# Reading the interface of a minibinder against a DUF3168 protein

The target is a DUF3168 domain-containing protein from Actinomycetes.

Target sequence: MRAAFKALAEYVQDELDALDAAPVTVHRDYAYSVAAPYVILSAGSHPTMDRTLSGPAVGSNSGTIGAICVGVSADQARWVADALRGVLSPGLRPLRFEADGRLIETSWQPSGAVVEVDRDVTLPNTSTHPSLVHEEYLFSAHAIEPDES

Starting minibinder: HSELEELEEFADRFRDSFAEALEGVKPFDKVEFKQIFMEAQNIAFASEGFNEEYFRILGRLYKKAMERFKEDPTMTLEEFREIVREALREFQ

Predicted structure:
């Protein structure tokens, strides 16, 4: 789970860097005093194994990824959220890629999210409060059997 | 109060922020560049408002600088200023 989540965050950073746009930074779990625009990705749930028959606990895991998309304004926060969705659910379909011997999948979980303003903090070296959009994605990682040395 | 004047004011704010952050850092690498670039654009958009066209222009500027780092892992402020001038001419 941790290695797959790290690999996902690195993949997202690379894909955002490839857009026809200025850089957007990707952070895992938290960010403090970070210049906008940025994304905070969080592994949303520790799976409570409810005696499910889906896959062994070893080699497979699934859950949600929470995303906080941050901008100087509502427009920038929405831009970031739209860009992230284009990466994690291209064409509104699941993303799939391999990293570190795992098949990683993500897909958008529509939530009707609205823009919020965090009035308790300001963006670095400004008097501006960050604008936030919260998004959720389904996430899974499956071990892939190696077939060579 | 023209569109060109607005772009030039935004670019001036961005350049001033960038130069100020580089005080005491003479050649910089791509990691330092990205951090400083993010701070400068953050200040400029916070002051002037988010503009998606300017965000794209900054993106093209950023990528020109990243291509330059492939040739030499460090860059000076003078080299960056020349990249900015070239990018602004191409935009217009």
């Amino acid at each position: 789970m941790r290695a797959a989540f790290k690999a996902l965050a690195e993949y997202v950073q690379d894909e955002l860097d490839a857009l026809d746009a200025a850089p957007v930074t990707v952070h895992r779990d938290y960010a403090y005093s970070v210049a906008a625009p940025y994304v905070i990705l969080s592994a949303g749930s520790h799976p409570t194994m409810d005696r499910t028959l889906s896959g062994p606990a070893v080699g497979s895991n699934s859950g949600t990824i929470g995303a906080i998309c941050v901008g100087v304004s509502a427009d920038q926060a929405r831009w970031v959220a739209d860009a992230l969705r284009g990466v994690l659910s291209p064409g509104l379909r699941p993303l799939r890629f391999e990293a570190d011997g795992r098949l990683i999948e993500t897909s958008w979980q529509p939530s009707g999210a609205v823009v919020e303003v965090d009035r308790d903090v300001t963006l670095p070296n400004t008097s501006t409060h960050p604008s936030l959009v919260h998004e959720e994605y389904l996430f899974s990682a499956h071990a892939i059997e190696p077939d060579e040395s | 109060h023209s569109e060109l004047e607005e772009l030039e004011e935004f670019a001036d704010r961005f350049r001033d922020s960038f130069a100020e952050a580089l005080e005491g850092v003479k050649p910089f690498d791509k990691v330092e560049f990205k951090q400083i670039f993010m701070e400068a654009q953050n200040i400029a958009f916070a002051s002037e408002g988010f503009n998606e066209e300017y965000f794209r222009i900054l993106g093209r500027l950023y990528k020109k600088a990243m291509e330059r780092f492939k040739e030499d892992p460090t860059m000076t402020l003078e080299e960056f200023r020349e990249i900015v001038r070239e990018a602004l001419r191409e935009f217009q």

All structures here are model-generated, and the effects on binding are predicted from them rather than measured.

## 1. F37→R and F45→Y

With F37→R and F45→Y, the binder is predicted to hold the target far less firmly. In the starting design, these helix 2 phenylalanines rest on target P23 and V72, respectively. The variant cannot be placed reliably, so there are no new contacts to read. Added charge or polarity may suit those nonpolar partners poorly. The starting design remains the incumbent.

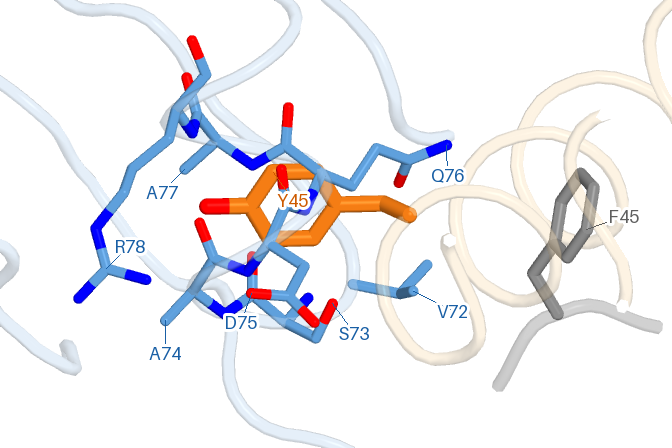
F45→Y, overlaid on the earlier pose near target V72 and Q76, with the old side chain gray, the new one orange and target residues blue. Here and below, any dashes link polar atoms that lie close in one sampled model; the description keeps to bonds found in a majority of the models.

## 2. K34→R and F45→L

Our model suggests that K34→R with F45→L hinders recognition of the target. On helix 2, arginine settles against target T25, which lysine only grazed, but leucine merely brushes V72 and Q76. Binder E52 also loses its hydrogen bond and packing with target W79. These losses may outweigh the new contacts, and both substitutions are dropped.

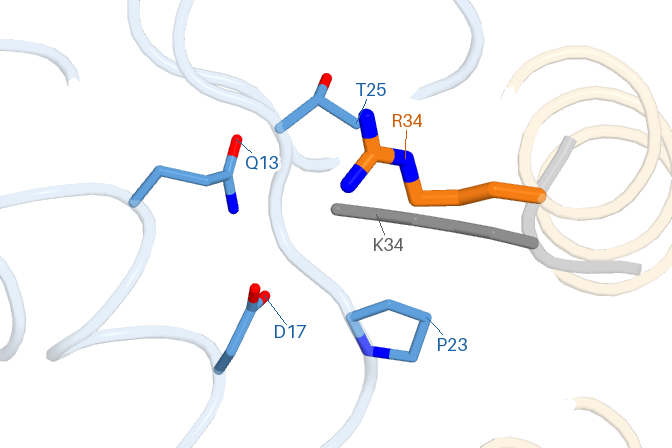
K34→R beside target Q13, D17, P23 and T25.

## 3. S47→E and L61→T

Here we model S47→E with L61→T, and the pair appears to enhance binding. Neither position 47 on helix 2 nor position 61 on helix 3 touches the target consistently, before or after, so the contacts do not explain the gain. This variant becomes the incumbent.

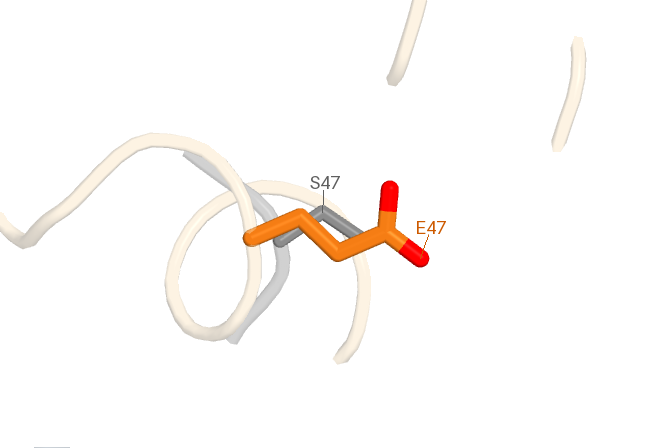
S47→E, with no target residue near enough to draw.

## 4. E39→Q and A46→I

Provided E39→Q and A46→I are present, the binder's hold is expected to tighten. Both sit on helix 2. E39 only skimmed target A35 and N125, whereas the neutral glutamine lies against P124 and hydrogen-bonds to N125. Isoleucine keeps alanine's contacts with target T126 and T128 and also reaches V72, plausibly filling space that a methyl group leaves open. Either substitution could account for the gain, and both join the incumbent.

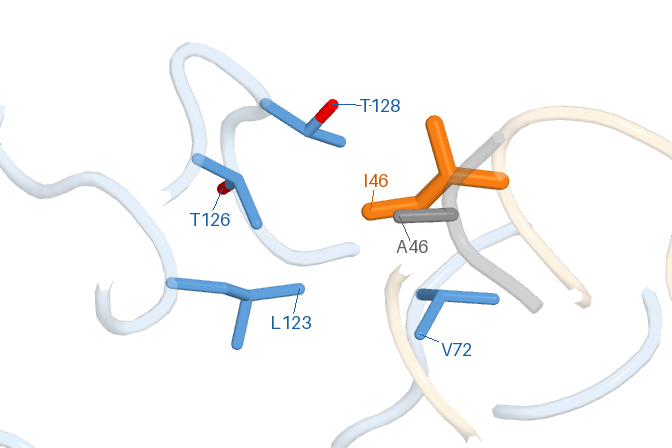
A46→I among target V72, L123, T126 and T128.

## 5. L58→I and Y62→W

The predicted interface for L58→I with Y62→W is likely worse than the incumbent's. On helix 3, isoleucine sits more snugly against target A22, and tryptophan meets P23 as tyrosine did. Contacts also appear elsewhere, but binder E52 loses its hydrogen bond to target W79. That loss may matter, though the contacts give no clear explanation. The incumbent stays.

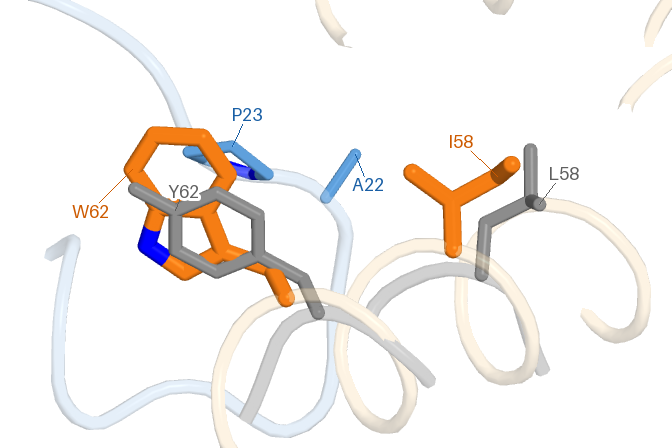
L58→I and Y62→W next to target A22 and P23.

## 6. F55→N and L58→I

With F55→N and L58→I, the modeled binder holds the target less firmly. The F55 ring on helix 3 nestles among target A21, A22, P37 and W79. Asparagine preserves the main-chain hydrogen bond to A22 and adds another to that residue's backbone, but gives up packing with A22 and P37. The bond from binder E52 to target W79 goes too. An extra hydrogen bond and closer packing by I58 apparently cannot replace the ring, and neither substitution is kept.

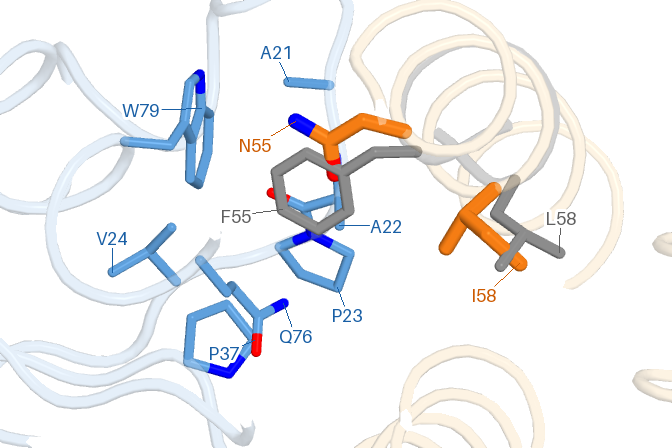
F55→N and L58→I with target A21, A22, P37 and W79.

## 7. M38→L and F55→N

Our model suggests that M38→L with F55→N severely hinders recognition. On helix 2, the flexible methionine spans target P23, T25 and A35, while the shorter, branched leucine reaches only P23. Binder N55 retains just the main-chain bond to target A22, and E52 again loses its bond to target W79. Thinning the packing on both helices probably explains the size of the drop. The incumbent is unchanged.

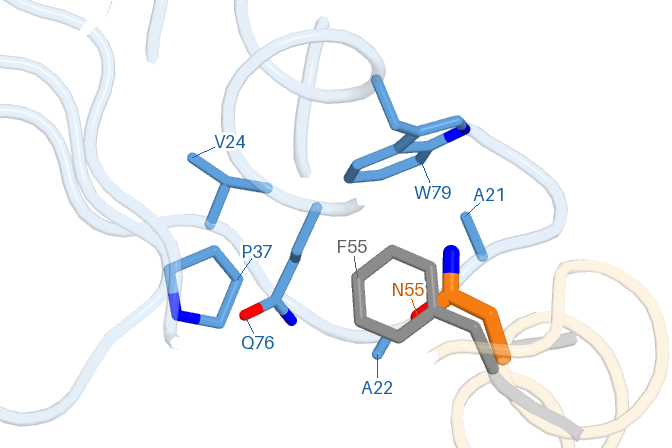
F55→N facing target A21, A22, P37 and W79.

## 8. M38→L and N42→S

The pair modeled here is M38→L with N42→S, and it appears to impair binding. Leucine again misses target T25 and A35. One turn along helix 2, serine keeps asparagine's hydrogen bond to the target A36 backbone but no longer packs against A36 or V72. Since the bond survives, lost packing is the likelier cause. Neither substitution is carried forward.

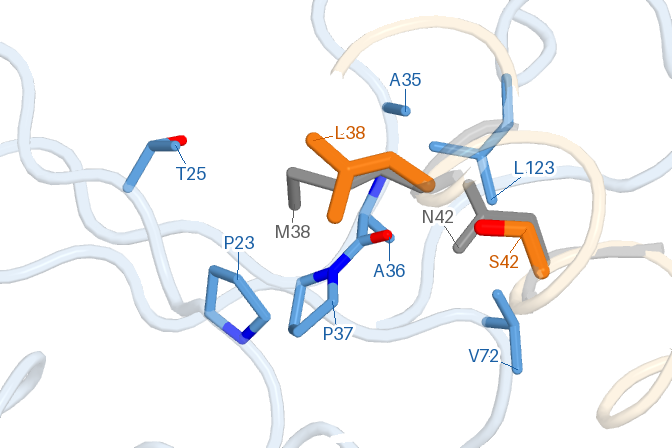
N42→S and M38→L near target P23, T25, A35, A36 and V72.

## 9. F55→P and L58→F

Once F55→P and L58→F are present, the binder's hold is expected to loosen sharply. Proline keeps the main-chain bond to target A22 but packs only against W79. The new phenylalanine at 58 finds no lasting partner, so moving the ring along helix 3 does not restore its contacts. Binder K34 gains a salt bridge to target D17, while E52 lets go of target W79. The incumbent stands.

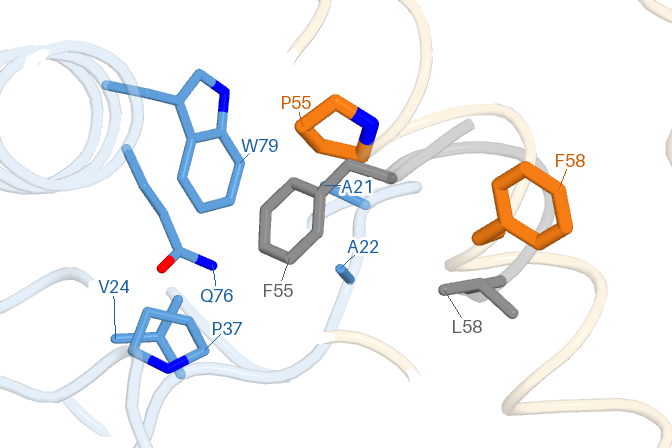
F55→P and L58→F beside target A21, A22, P37 and W79.

## 10. N42→L and F55→N

The computed interface for N42→L with F55→N is likely far worse than the incumbent's. Leucine touches target A35, A36, V72 and L123, but its side chain cannot hydrogen-bond to A36. Binder N55 bonds to the target A22 backbone yet packs only against A21, and the link from binder E52 to target W79 breaks. The missing ring is again a suspect, though leucine may contribute. Both are discarded.

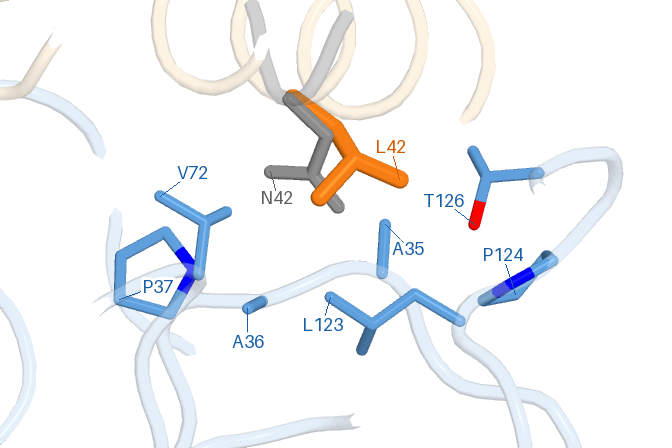
N42→L among target A35, A36, V72 and L123.

## 11. N42→M and R60→Y

With N42→M and R60→Y, the binder is predicted to hold the target about as firmly. Methionine trades the hydrogen bond to target A36 for broader packing that takes in A35, L123 and P124. On helix 3, tyrosine forfeits arginine's salt bridge to target D20 and makes no stable contact instead. A gain may offset a loss, or both effects may be small. The incumbent is retained.

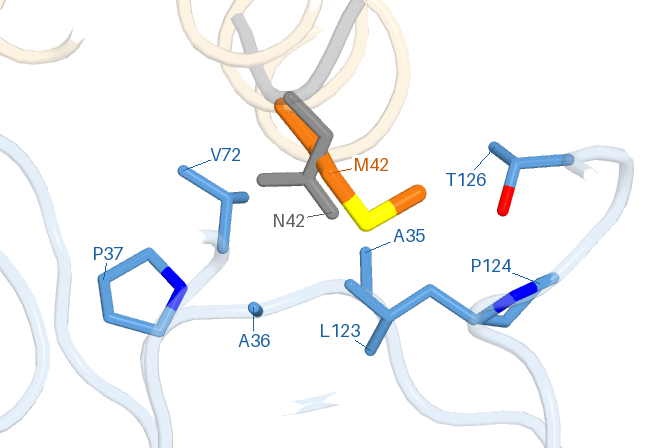
N42→M among target A35, A36, V72, L123 and P124.

## 12. F37→V and F55→L

Our model suggests that F37→V with F55→L greatly hinders recognition. In the incumbent, F37 only grazes target A22, while F55 is extensively engaged. The variant has no trustworthy placement, so its contacts are unknown. Removing two rings could cost interface packing or disturb the binder's own core. The incumbent stays.

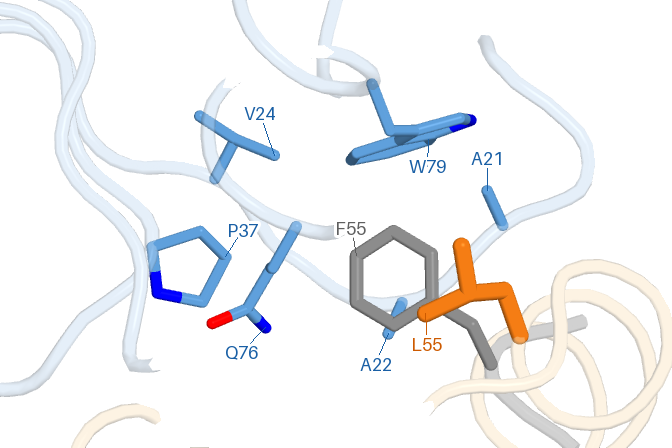
F55→L with target A21, A22, P37 and W79.

## 13. F45→W and F55→L

Modeled together, F45→W and F55→L appear to impair binding badly. Tryptophan leans on target Q76, which phenylalanine only brushed. Leucine keeps the main-chain bond to target A22 and packs against A21 and W79, but no longer against A22 or P37. Binder E52 also disengages from target W79. This suggests that position 55 needs the ring's shape as well as its hydrophobicity. Neither substitution is adopted.

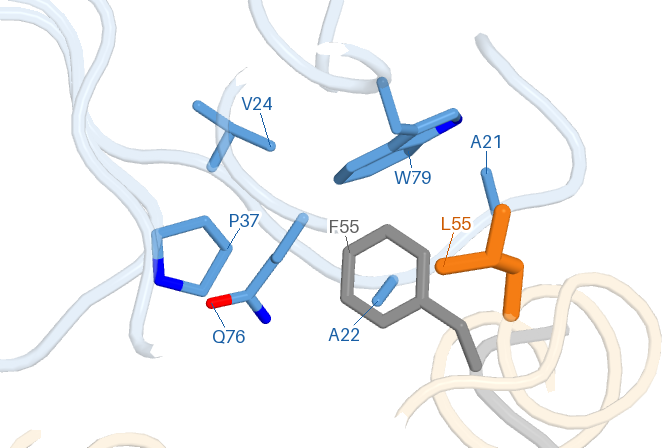
F55→L near target A21, A22, P37, Q76 and W79.

## 14. I46→N and R60→H

Provided I46→N and R60→H are present, the predicted hold loosens greatly. Asparagine hydrogen-bonds to target T128 and stays against it, but abandons V72 and T126. Histidine, mostly neutral, reduces the salt bridge with target D20 to a hydrogen bond. Lost nonpolar packing and weaker charge pairing may both contribute, and the incumbent remains.

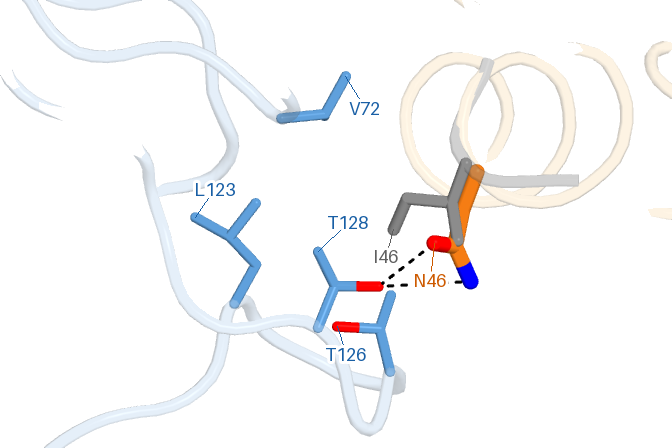
I46→N beside target V72, L123, T126 and T128.

## 15. I46→N and K63→Y

The predicted interface for I46→N with K63→Y is likely worse than the incumbent's. Binder N46 again engages only target T128. On helix 3, tyrosine gives up lysine's hydrogen bond to the target L19 backbone for glancing contact with D17, A21 and P23. A second setback with N46 points toward a nonpolar preference there, although it is never tested alone. Both substitutions are dropped.

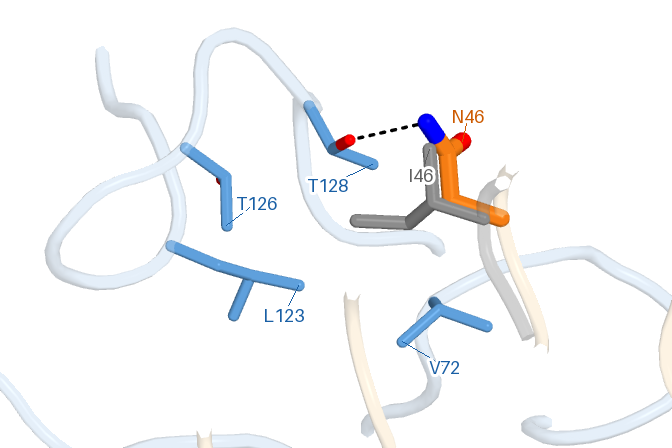
I46→N with target V72, T126 and T128.

## What this target wants

The best design overall is variant 4, which carries E39→Q, A46→I, S47→E and L61→T. It is predicted to bind better than the start, and its interface is modeled with confidence.

Final sequence: HSELEELEEFADRFRDSFAEALEGVKPFDKVEFKQIFMQAQNIAFIEEGFNEEYFRILGRTYKKAMERFKEDPTMTLEEFREIVREALREFQ

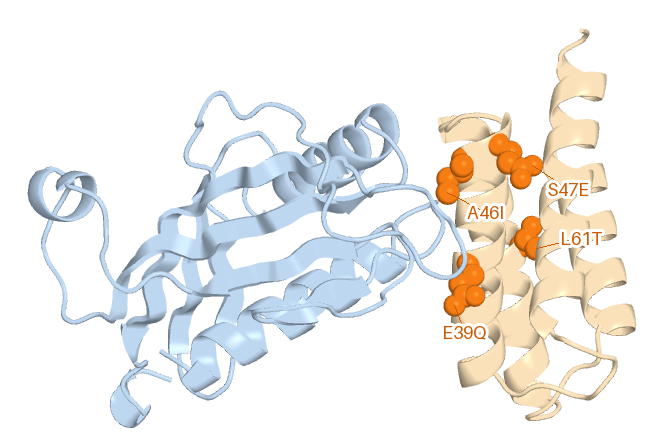
The final complex, with the target pale blue, the binder pale orange and the substituted side chains as orange spheres.

Every substitution comes paired with another, so single-position preferences are inferences. Most consistently, the predictions favor phenylalanine at binder position 55, set among target A21, A22, P37 and W79. Nearby, the best design keeps binder F50 against target D75, Q76 and W79, and binder E52 hydrogen-bonded to that same tryptophan.

On helix 2, they favor side chains with enough reach to pack: methionine at 38 across target P23, T25 and A35, glutamine at 39 bonding to target N125, and isoleucine at 46 against target V72, T126 and T128. Position 42 seems to accept either asparagine, which bonds and packs, or methionine, which packs more broadly.

On helix 3, they support retaining Y62 on target P23, K63 at the target L19 backbone, and R56 and R60 at target D20, although one variant loses the salt bridge at no clear net cost. Binder E47 and T61 are favored as a pair, for reasons the contacts do not reveal.

The predictions argue against asparagine, leucine or proline at 55, leucine at 38, serine at 42 and asparagine at 46. Against this target, they disfavor giving up well-fitted nonpolar packing for an extra hydrogen bond.